# A minibinder against a TOBE domain protein

The starting design was a 76-residue minibinder that lay against its target, a TOBE domain-containing protein from Phycisphaerales, mainly through its second helix. All structures and binding changes described here were predicted by computer, and none was measured in the laboratory.

Target sequence: MFLKRIDQGKTMSNTTTASPLAKGTLVQQSEGKIVLGLPGSEYQLHLLTDAALTPSVTGKITGTITAEAQRVDKTQNGTGGRFIEPVYGRPRRIQGRITATDTAANTITVFAACPVVCSFATDQSASDFEVGQTVTFDVKPGAKFAQA

Starting binder: MTDRERVEELFRIVKEAGDQQVYQDVVFDLITPEQEKIMIEEMKEYFREEKGYTEEEIKHLEKSGLGIDSKPPSQQ

Predicted complex (target, then binder):
């Protein structure tokens, strides 16, 4: 069975298109903070929360990760891949592909190890970027998870 | 079907898709935690055998997060 057409015909709406929400396992929950494990990886992201979360009986949880980006730089495709640094801890640096821009909210959504909705700490704006661009940037403390 | 057989079938699909979100959906929706451990080893073997990454590069990718389309810093 081939999935070649999925790669070639990328669509934003079909069964093979990934959800724009972050999916993970709630590894730990404490007051105002969680540790979110990302599927098929060793990532354990430390994220802030505003409310107690309700994972499934197996610990699965889905939601939106927001972060405040420092200066966002466009990078060449294929350079260094995609990632969130560090693998264990609060996100400090993200490199990934822009999957959405929202000029009304002034955010870009970047897919790295998971989708992250990023606002700007600088004077950059969502209109400076386009879907499909690869970007790299540091993030400020305070990346947050909101359950969907 | 054994855990290994199921993982091998699903990893073939993931590899053919070449898409990290497909990989994450498979792991999140379709496999158990024990099967996930096997899937991670399949990913490392894919890097070794098909991408030709060295053990040092694979170790680096573990630290920076594994993904079906990951590349080591030596590509800089």
């Amino acid at each position: 069975m081939f999935l070649k057409r999925i790669d070639q015909g990328k669509t934003m709406s079909n069964t093979t298109t990934a959800s724009p929400l972050a999916k993970g396992t709630l590894v730990q929950q404490s007051e105002g903070k969680i540790v979110l494990g990302l599927p098929g990886s060793e990532y354990q992201l430390h994220l802030l929360t505003d409310a107690a979360l309700t994972p499934s009986v197996t610990g699965k949880i889905t939601g939106t990760i927001t972060a405040e980006a420092q200066r966002v730089d466009k990078t060449q495709n294929g350079t260094g891949g995609r990632f969130i640094e560090p693998v264990y801890g609060r996100p400090r640096r993200i490199q990934g592909r822009i999957t959405a821009t929202d000029t009304a909210a002034n955010t870009i959504t970047v897919f790295a190890a998971c989708p992250v909705v990023c606002s700007f700490a600088t004077d950059q704006s969502a209109s400076d970027f386009e879907v499909g661009q690869t970007v790299t940037f540091d993030v400020k403390p305070g990346a947050k998870f909101a359950q969907a | 079907m054994t855990d290994r057989e199921r993982v091998e079938e699903l990893f073939r699909i993931v590899k053919e898709a070449g898409d990290q979100q497909v990989y994450q959906d498979v792991v999140f929706d379709l496999i158990t935690p024990e099967q996930e451990k096997i899937m991670i080893e399949e990913m490392k073997e894919y890097f070794r055998e098909e991408k030709g990454y060295t053990e040092e590069e694979i170790k680096h990718l573990e630290k920076s997060g594994l993904g079906i389309d990951s590349k080591p810093p030596s590509q800089q």

Along helix 2, the binder's Q20 and Q21 rested on target F111, while its Y23, Q24 and V27 gathered around the target loop at P39 and G40. Binder F28 lay against target K23, G24, P39 and K60, and binder D25 and D29 formed salt bridges with that same K23. Helix 1 met the target's N-terminus, helix 3 touched target G40, and helix 4 ran past target E42 and Y43. Beyond it, binder D69 paired with target R82.

Each variant was made from the working design, meaning the best one found up to that point, and compared with it. Mutation positions always refer to the binder.

## Helix 4 and the adjoining loop

The binder bearing S to T at position 64 and L to F at position 66 was predicted to engage the target more tightly than the starting design. S64 had made a backbone hydrogen bond to target Y43, whereas T64, with its extra methyl group, packed against that residue. Position 66 went from grazing target S41 to grazing G40. The pose shifted, so that binder Y23 and E36 lost their hydrogen bonds to target G40, while binder Q21, Q24 and K63 gained bonds to the backbone of target S19, P39 and E42, respectively. Neither mutation could be credited alone, and both entered the working design.

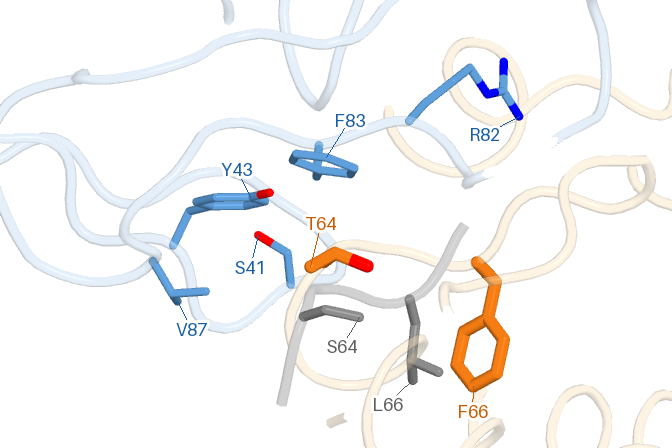
S to T at position 64 and L to F at position 66 near target S41, Y43, R82, F83 and V87, with the old binder laid onto the new pose, old side chains gray, new ones orange and target residues blue. These views use one predicted model apiece and draw its polar contacts as dashes; a bond that most other predictions lack is treated as absent in the text.

E to D at position 62, when placed in the working design, shifted predicted binding sharply for the worse. E62 had only brushed target G40, S41 and E42, but D62 sat close to the like charge of E42. A shorter side chain may have left the carboxylate less freedom to turn away. The mutation was dropped.

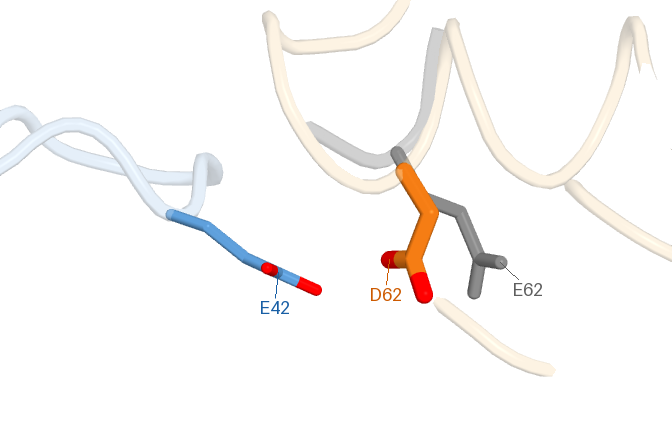
E to D at position 62, beside target E42.

## Helix 1 and the loops away from the target

The computed verdict on I to T at position 13 was that it made little difference. I13 had packed against target F2 and I6, while the smaller, more polar T13 scarcely reached I6. The pose moved, and binder Y23 recovered its bond to target G40. The hydrophobic contact was apparently dispensable or compensated, and the working design kept I13.

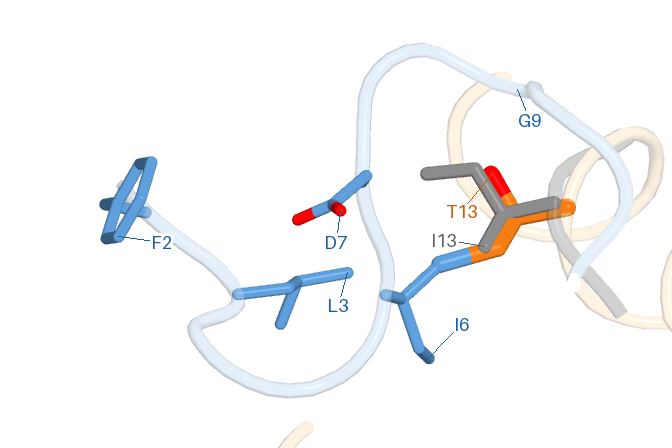
I to T at position 13, with target F2, L3, I6, D7 and G9.

With I to L at position 31 applied, predicted binding was greatly enhanced. Neither side chain made a lasting contact with the target. Elsewhere, however, binder Y23 and E36 both regained hydrogen bonds to the backbone of target G40, while binder Q21 lost its packing on target A18. Position 31 lay in the loop between helices 2 and 3, so leucine, which branches farther from the backbone, may have let those helices settle better. L31 joined the working design.

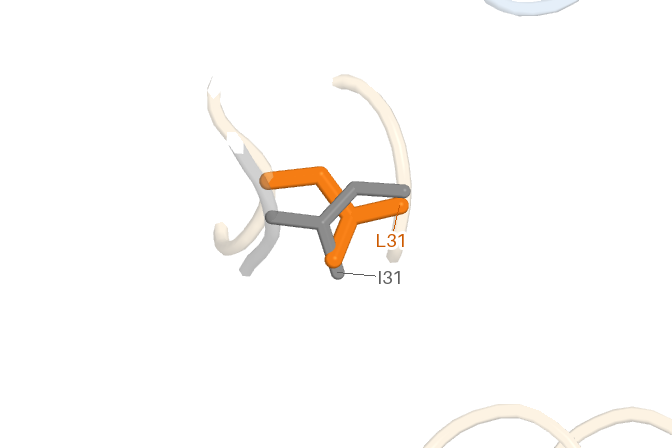
I to L at position 31, with no target residue near enough to be drawn.

For Y to F at position 53, predicted binding was lower. This loop residue had no persistent contact with the target with or without its hydroxyl group, so the contacts did not explain the loss. Y53 stayed.

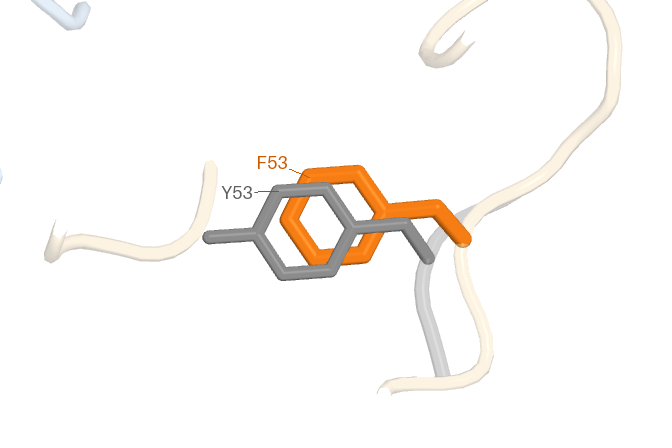
Y to F at position 53, with no target residue close enough to show.

## Beside the target's E42 and F111

Against the target, the form with E to D at position 62, now made in the L31 background, was predicted to perform far worse than the working design. Again a glancing contact gave way to an aspartate near target E42. This time the pose also shifted, and binder Q24 lost its packing on target A113. The same result in two backgrounds suggested that aspartate suited this site poorly, and E62 was retained.

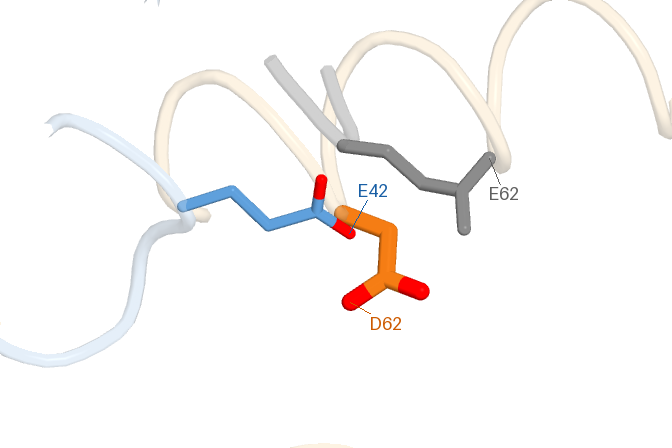
E to D at position 62 in the L31 background, beside target E42.

The binder bearing Q to D at position 21 was expected to engage the target much less tightly than the working design. Q21 had packed on target F111 and hydrogen-bonded to the backbone of target S19, and D21 kept only the packing. Aspartate is shorter, lacks the amide's hydrogen bond donor and brings a charge beside an aromatic ring, any of which could have contributed. It was not adopted.

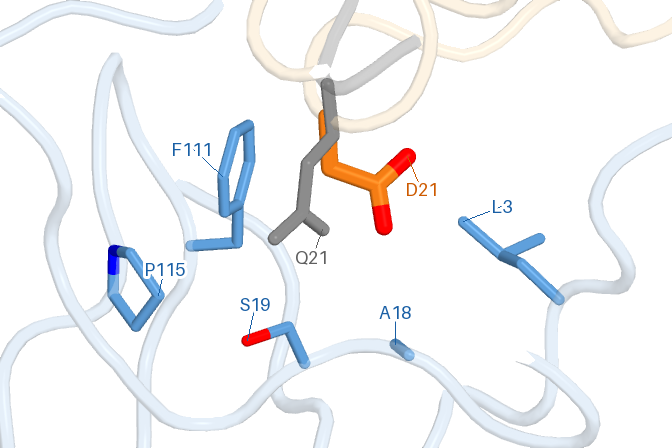
Q to D at position 21, with target L3, A18, S19, F111 and P115.

Q to E at position 21 shifted modelled binding unfavorably. Like aspartate, E21 stayed against target F111 without bonding to S19. Because glutamate matches glutamine in length, this variant pointed to the exchange of a neutral amide for an acid as a cause, with shortening perhaps explaining aspartate's heavier penalty. Q21 remained.

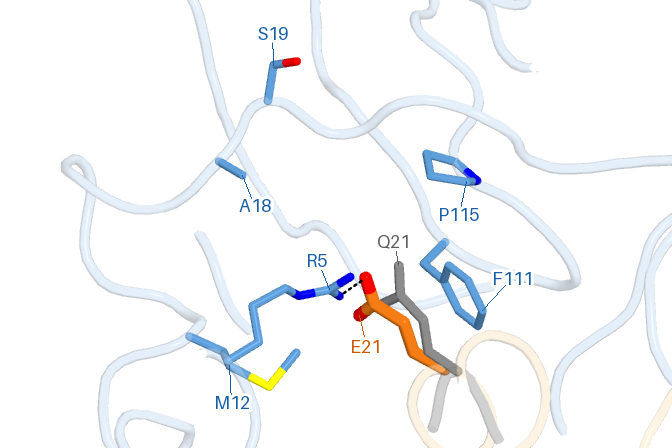
Q to E at position 21, with target R5, M12, A18, S19, F111 and P115.

The variant with K to T at position 63 was judged neutral in the prediction. T63 preserved the lysine's packing and backbone-to-backbone hydrogen bond with target E42, and it added a further bond to E42 and packing on target V87. Meanwhile, binder E62 came close to the like charge of E42. The added contacts brought no net gain, and K63 was kept.

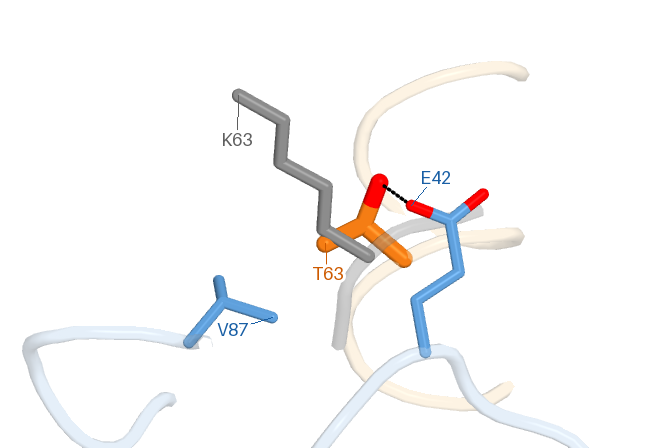
K to T at position 63, with target E42 and V87.

With K to E at position 63 and G to S at position 65 applied together, binding was presumably maintained. E63 placed a negative charge near target E42 but kept the backbone bond and packing. G65 had skimmed target G40 and S41, whereas S65 bonded to the backbone of target P39. In the shifted pose, binder D19 paired with target R82, binder Q20 bonded to target A113 and binder F28 reached target T62, while binder Q21 let go of target S19. Gains may have offset the repulsion, and neither mutation was carried forward.

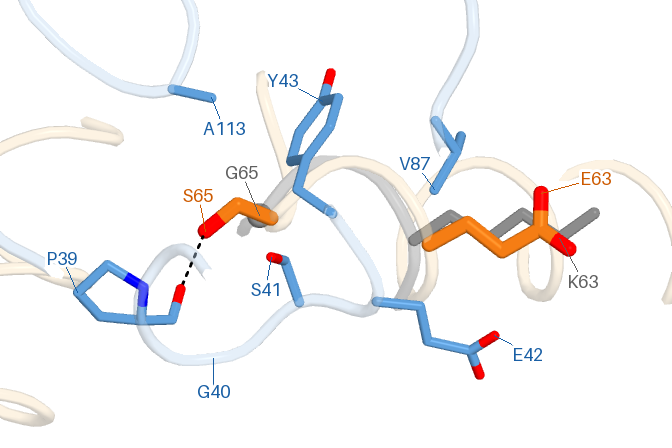
K to E at position 63 and G to S at position 65, with target P39, G40, S41, E42, Y43, V87 and A113.

## Around the target's P39

For Q to S at position 24 combined with E to Y at position 36, predicted binding was far lower. Q24 had bridged target P39 and A113, packing on both and bonding to their backbones, but the short S24 hardly reached either. Y36 lay against target G40 without the hydrogen bond that E36 had made. Both mutations removed bonds to the target's main chain, so the loss could not be assigned to one, and the pair was discarded.

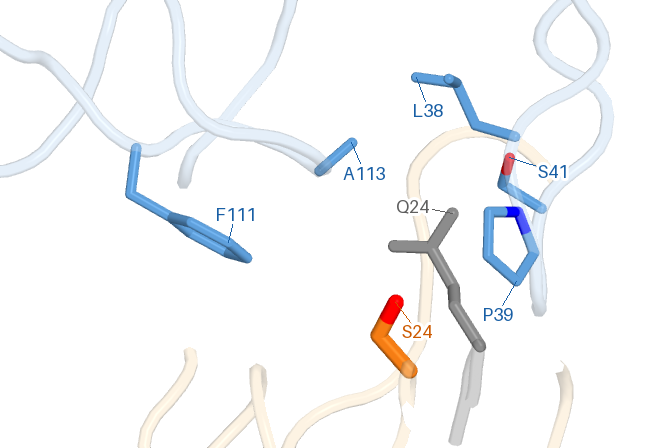
Q to S at position 24, with target L38, P39, S41, F111 and A113.

The form with F to A at position 28 performed far worse than the working design in the prediction. A28 kept the backbone hydrogen bond to target K60 and still touched target K23 and P39, but it lost the ring's packing on target G24 and K60. Glycine, proline and the aliphatic stems of lysines offer a surface that a flat ring can cover and a methyl group cannot, which probably accounted for the loss. F28 stayed.

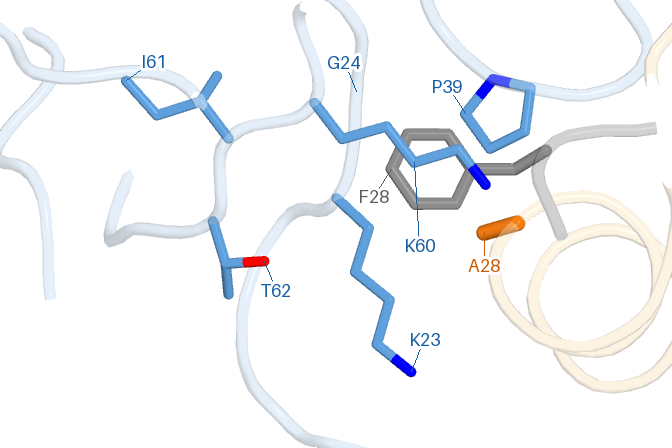
F to A at position 28, with target K23, G24, P39, K60, I61 and T62.

The binder bearing F to D at position 28 and K to P at position 71 was predicted to engage the target far less tightly. No reliable pose emerged, so its contacts could not be read. Aspartate removed the ring that had covered the patch around target K23 and P39, and proline lacks the backbone NH that K71 may have used in its main-chain bond with target G81. Either could have been damaging, and neither was kept.

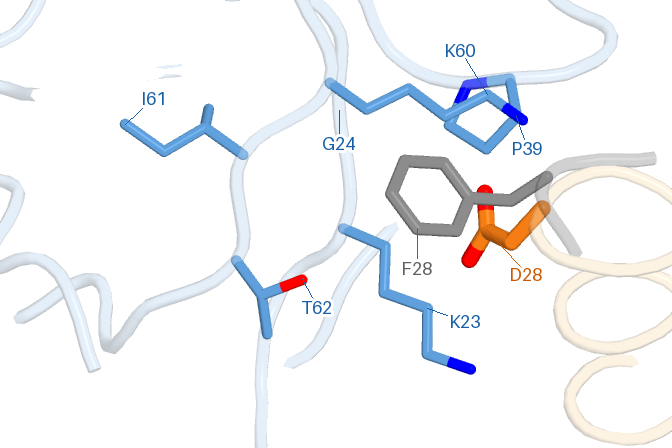
F to D at position 28, with the variant laid onto the earlier design's pose beside target K23, G24, P39, K60, I61 and T62.

## From the target's F111 and R82 to its K60

Q to N at position 20, when placed in the working design, weakened predicted binding. The shorter amide still packed on target F111, but the pose moved, and binder Q24 lost its hydrogen bond to target P39 and its packing on A113. The cost seemed to fall on this neighbor, one helical turn away. The mutation was set aside.

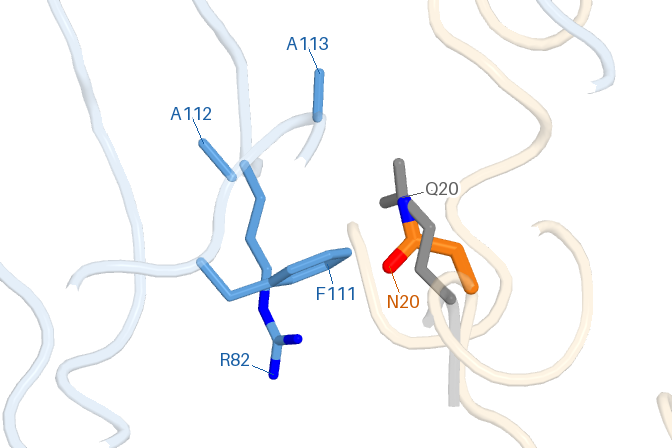
Q to N at position 20, with target R82, F111, A112 and A113.

The computed verdict on Q to V at position 20 was that it was detrimental. V20 kept the contact with target F111 and added packing on target R82, as did binder D69, yet binder Q24 lost the same contacts as with asparagine. Since a polar and a nonpolar replacement behaved alike, glutamine's length may have mattered for seating helix 2. Q20 was retained.

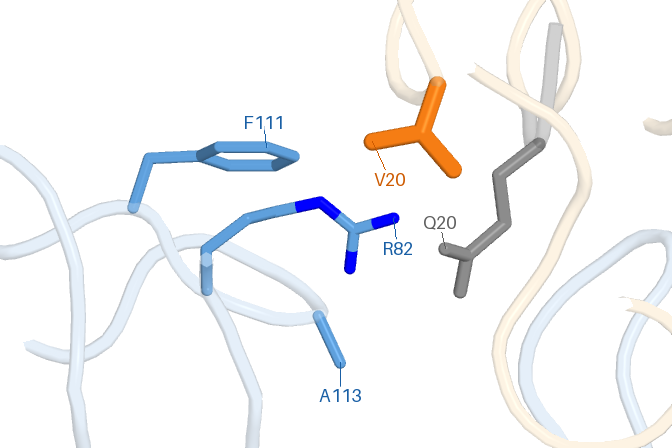
Q to V at position 20, with target R82, F111 and A113.

With D to E at position 69 applied, predicted binding was enhanced. Both acids formed a salt bridge with target R82, but the longer one may have held it while allowing the binder to reseat. In the new pose, binder Q20 bonded to the backbone of target A113, binder F28 reached target T62 and binder I40 packed on target G40. Binder Q21 lost its bond to target S19, which suggested that this bond was not essential and that charge had mattered in the acidic variants at position 21. E69 entered the working design.

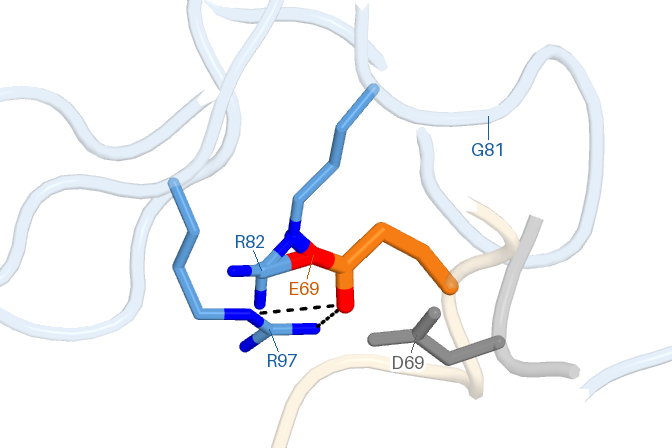
D to E at position 69, with target G81, R82 and R97.

For E to A at position 16 together with F to Y at position 28, modelled binding was lower. Position 16 made no stable target contact before or after. Y28 kept most of the ring's packing and added hydrogen bonds to the backbone of target G24 and I61, but it no longer touched target T62. The pose shifted, undoing the contacts of binder Q20 with target A113, binder I40 with target G40 and binder T64 with target F83, although the binder's tail gained some packing. Accommodating the hydroxyl may have displaced the binder, but an effect of A16 could not be excluded. Both mutations were dropped.

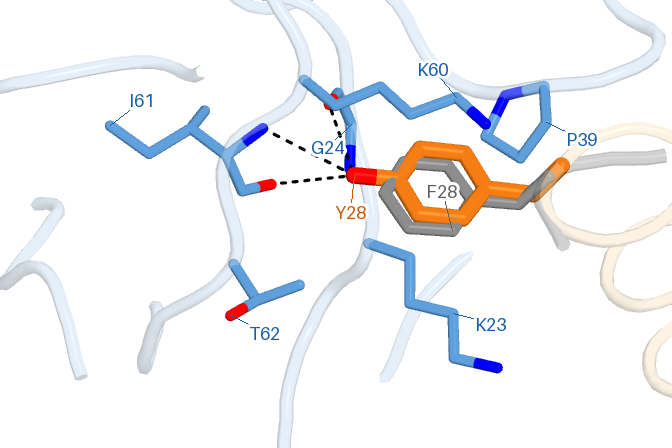
F to Y at position 28, with target K23, G24, P39, K60, I61 and T62.

## The complex and its surface

The best design overall carried I to L at position 31, S to T at position 64, L to F at position 66 and D to E at position 69. It was predicted to bind far better than the starting design, with a confidently modelled interface.

Final binder: MTDRERVEELFRIVKEAGDQQVYQDVVFDLLTPEQEKIMIEEMKEYFREEKGYTEEEIKHLEKTGFGIESKPPSQQ

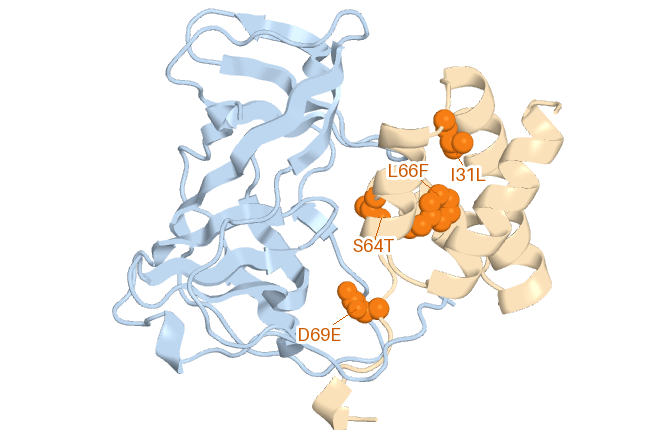
The whole final complex, with the target pale blue, the binder pale orange and the side chains that differ from the start shown as orange spheres.

The predictions favored an interface carried by binder helix 2, with phenylalanine at position 28 covering the target patch of K23, G24, P39, K60 and T62. They favored long, neutral glutamines at positions 20 and 21 against target F111, and the best design kept another at position 24 bridging target P39 and A113. Binder Y23 and E36 bonded to the backbone of target G40, and binder D25 and D29 paired with target K23, although these residues were never changed alone.

Around that core, the predictions preferred glutamate at position 69 for target R82, T64 and F66 as a pair, and leucine at 31 and tyrosine at 53 despite their lack of steady target contact. Positions 13 and 63 tolerated the changes tried. The choices to avoid, on these predictions, were shorter side chains at 20, acids at 21, loss of the ring at 28, serine at 24 together with tyrosine at 36, and aspartate at 62 beside target E42.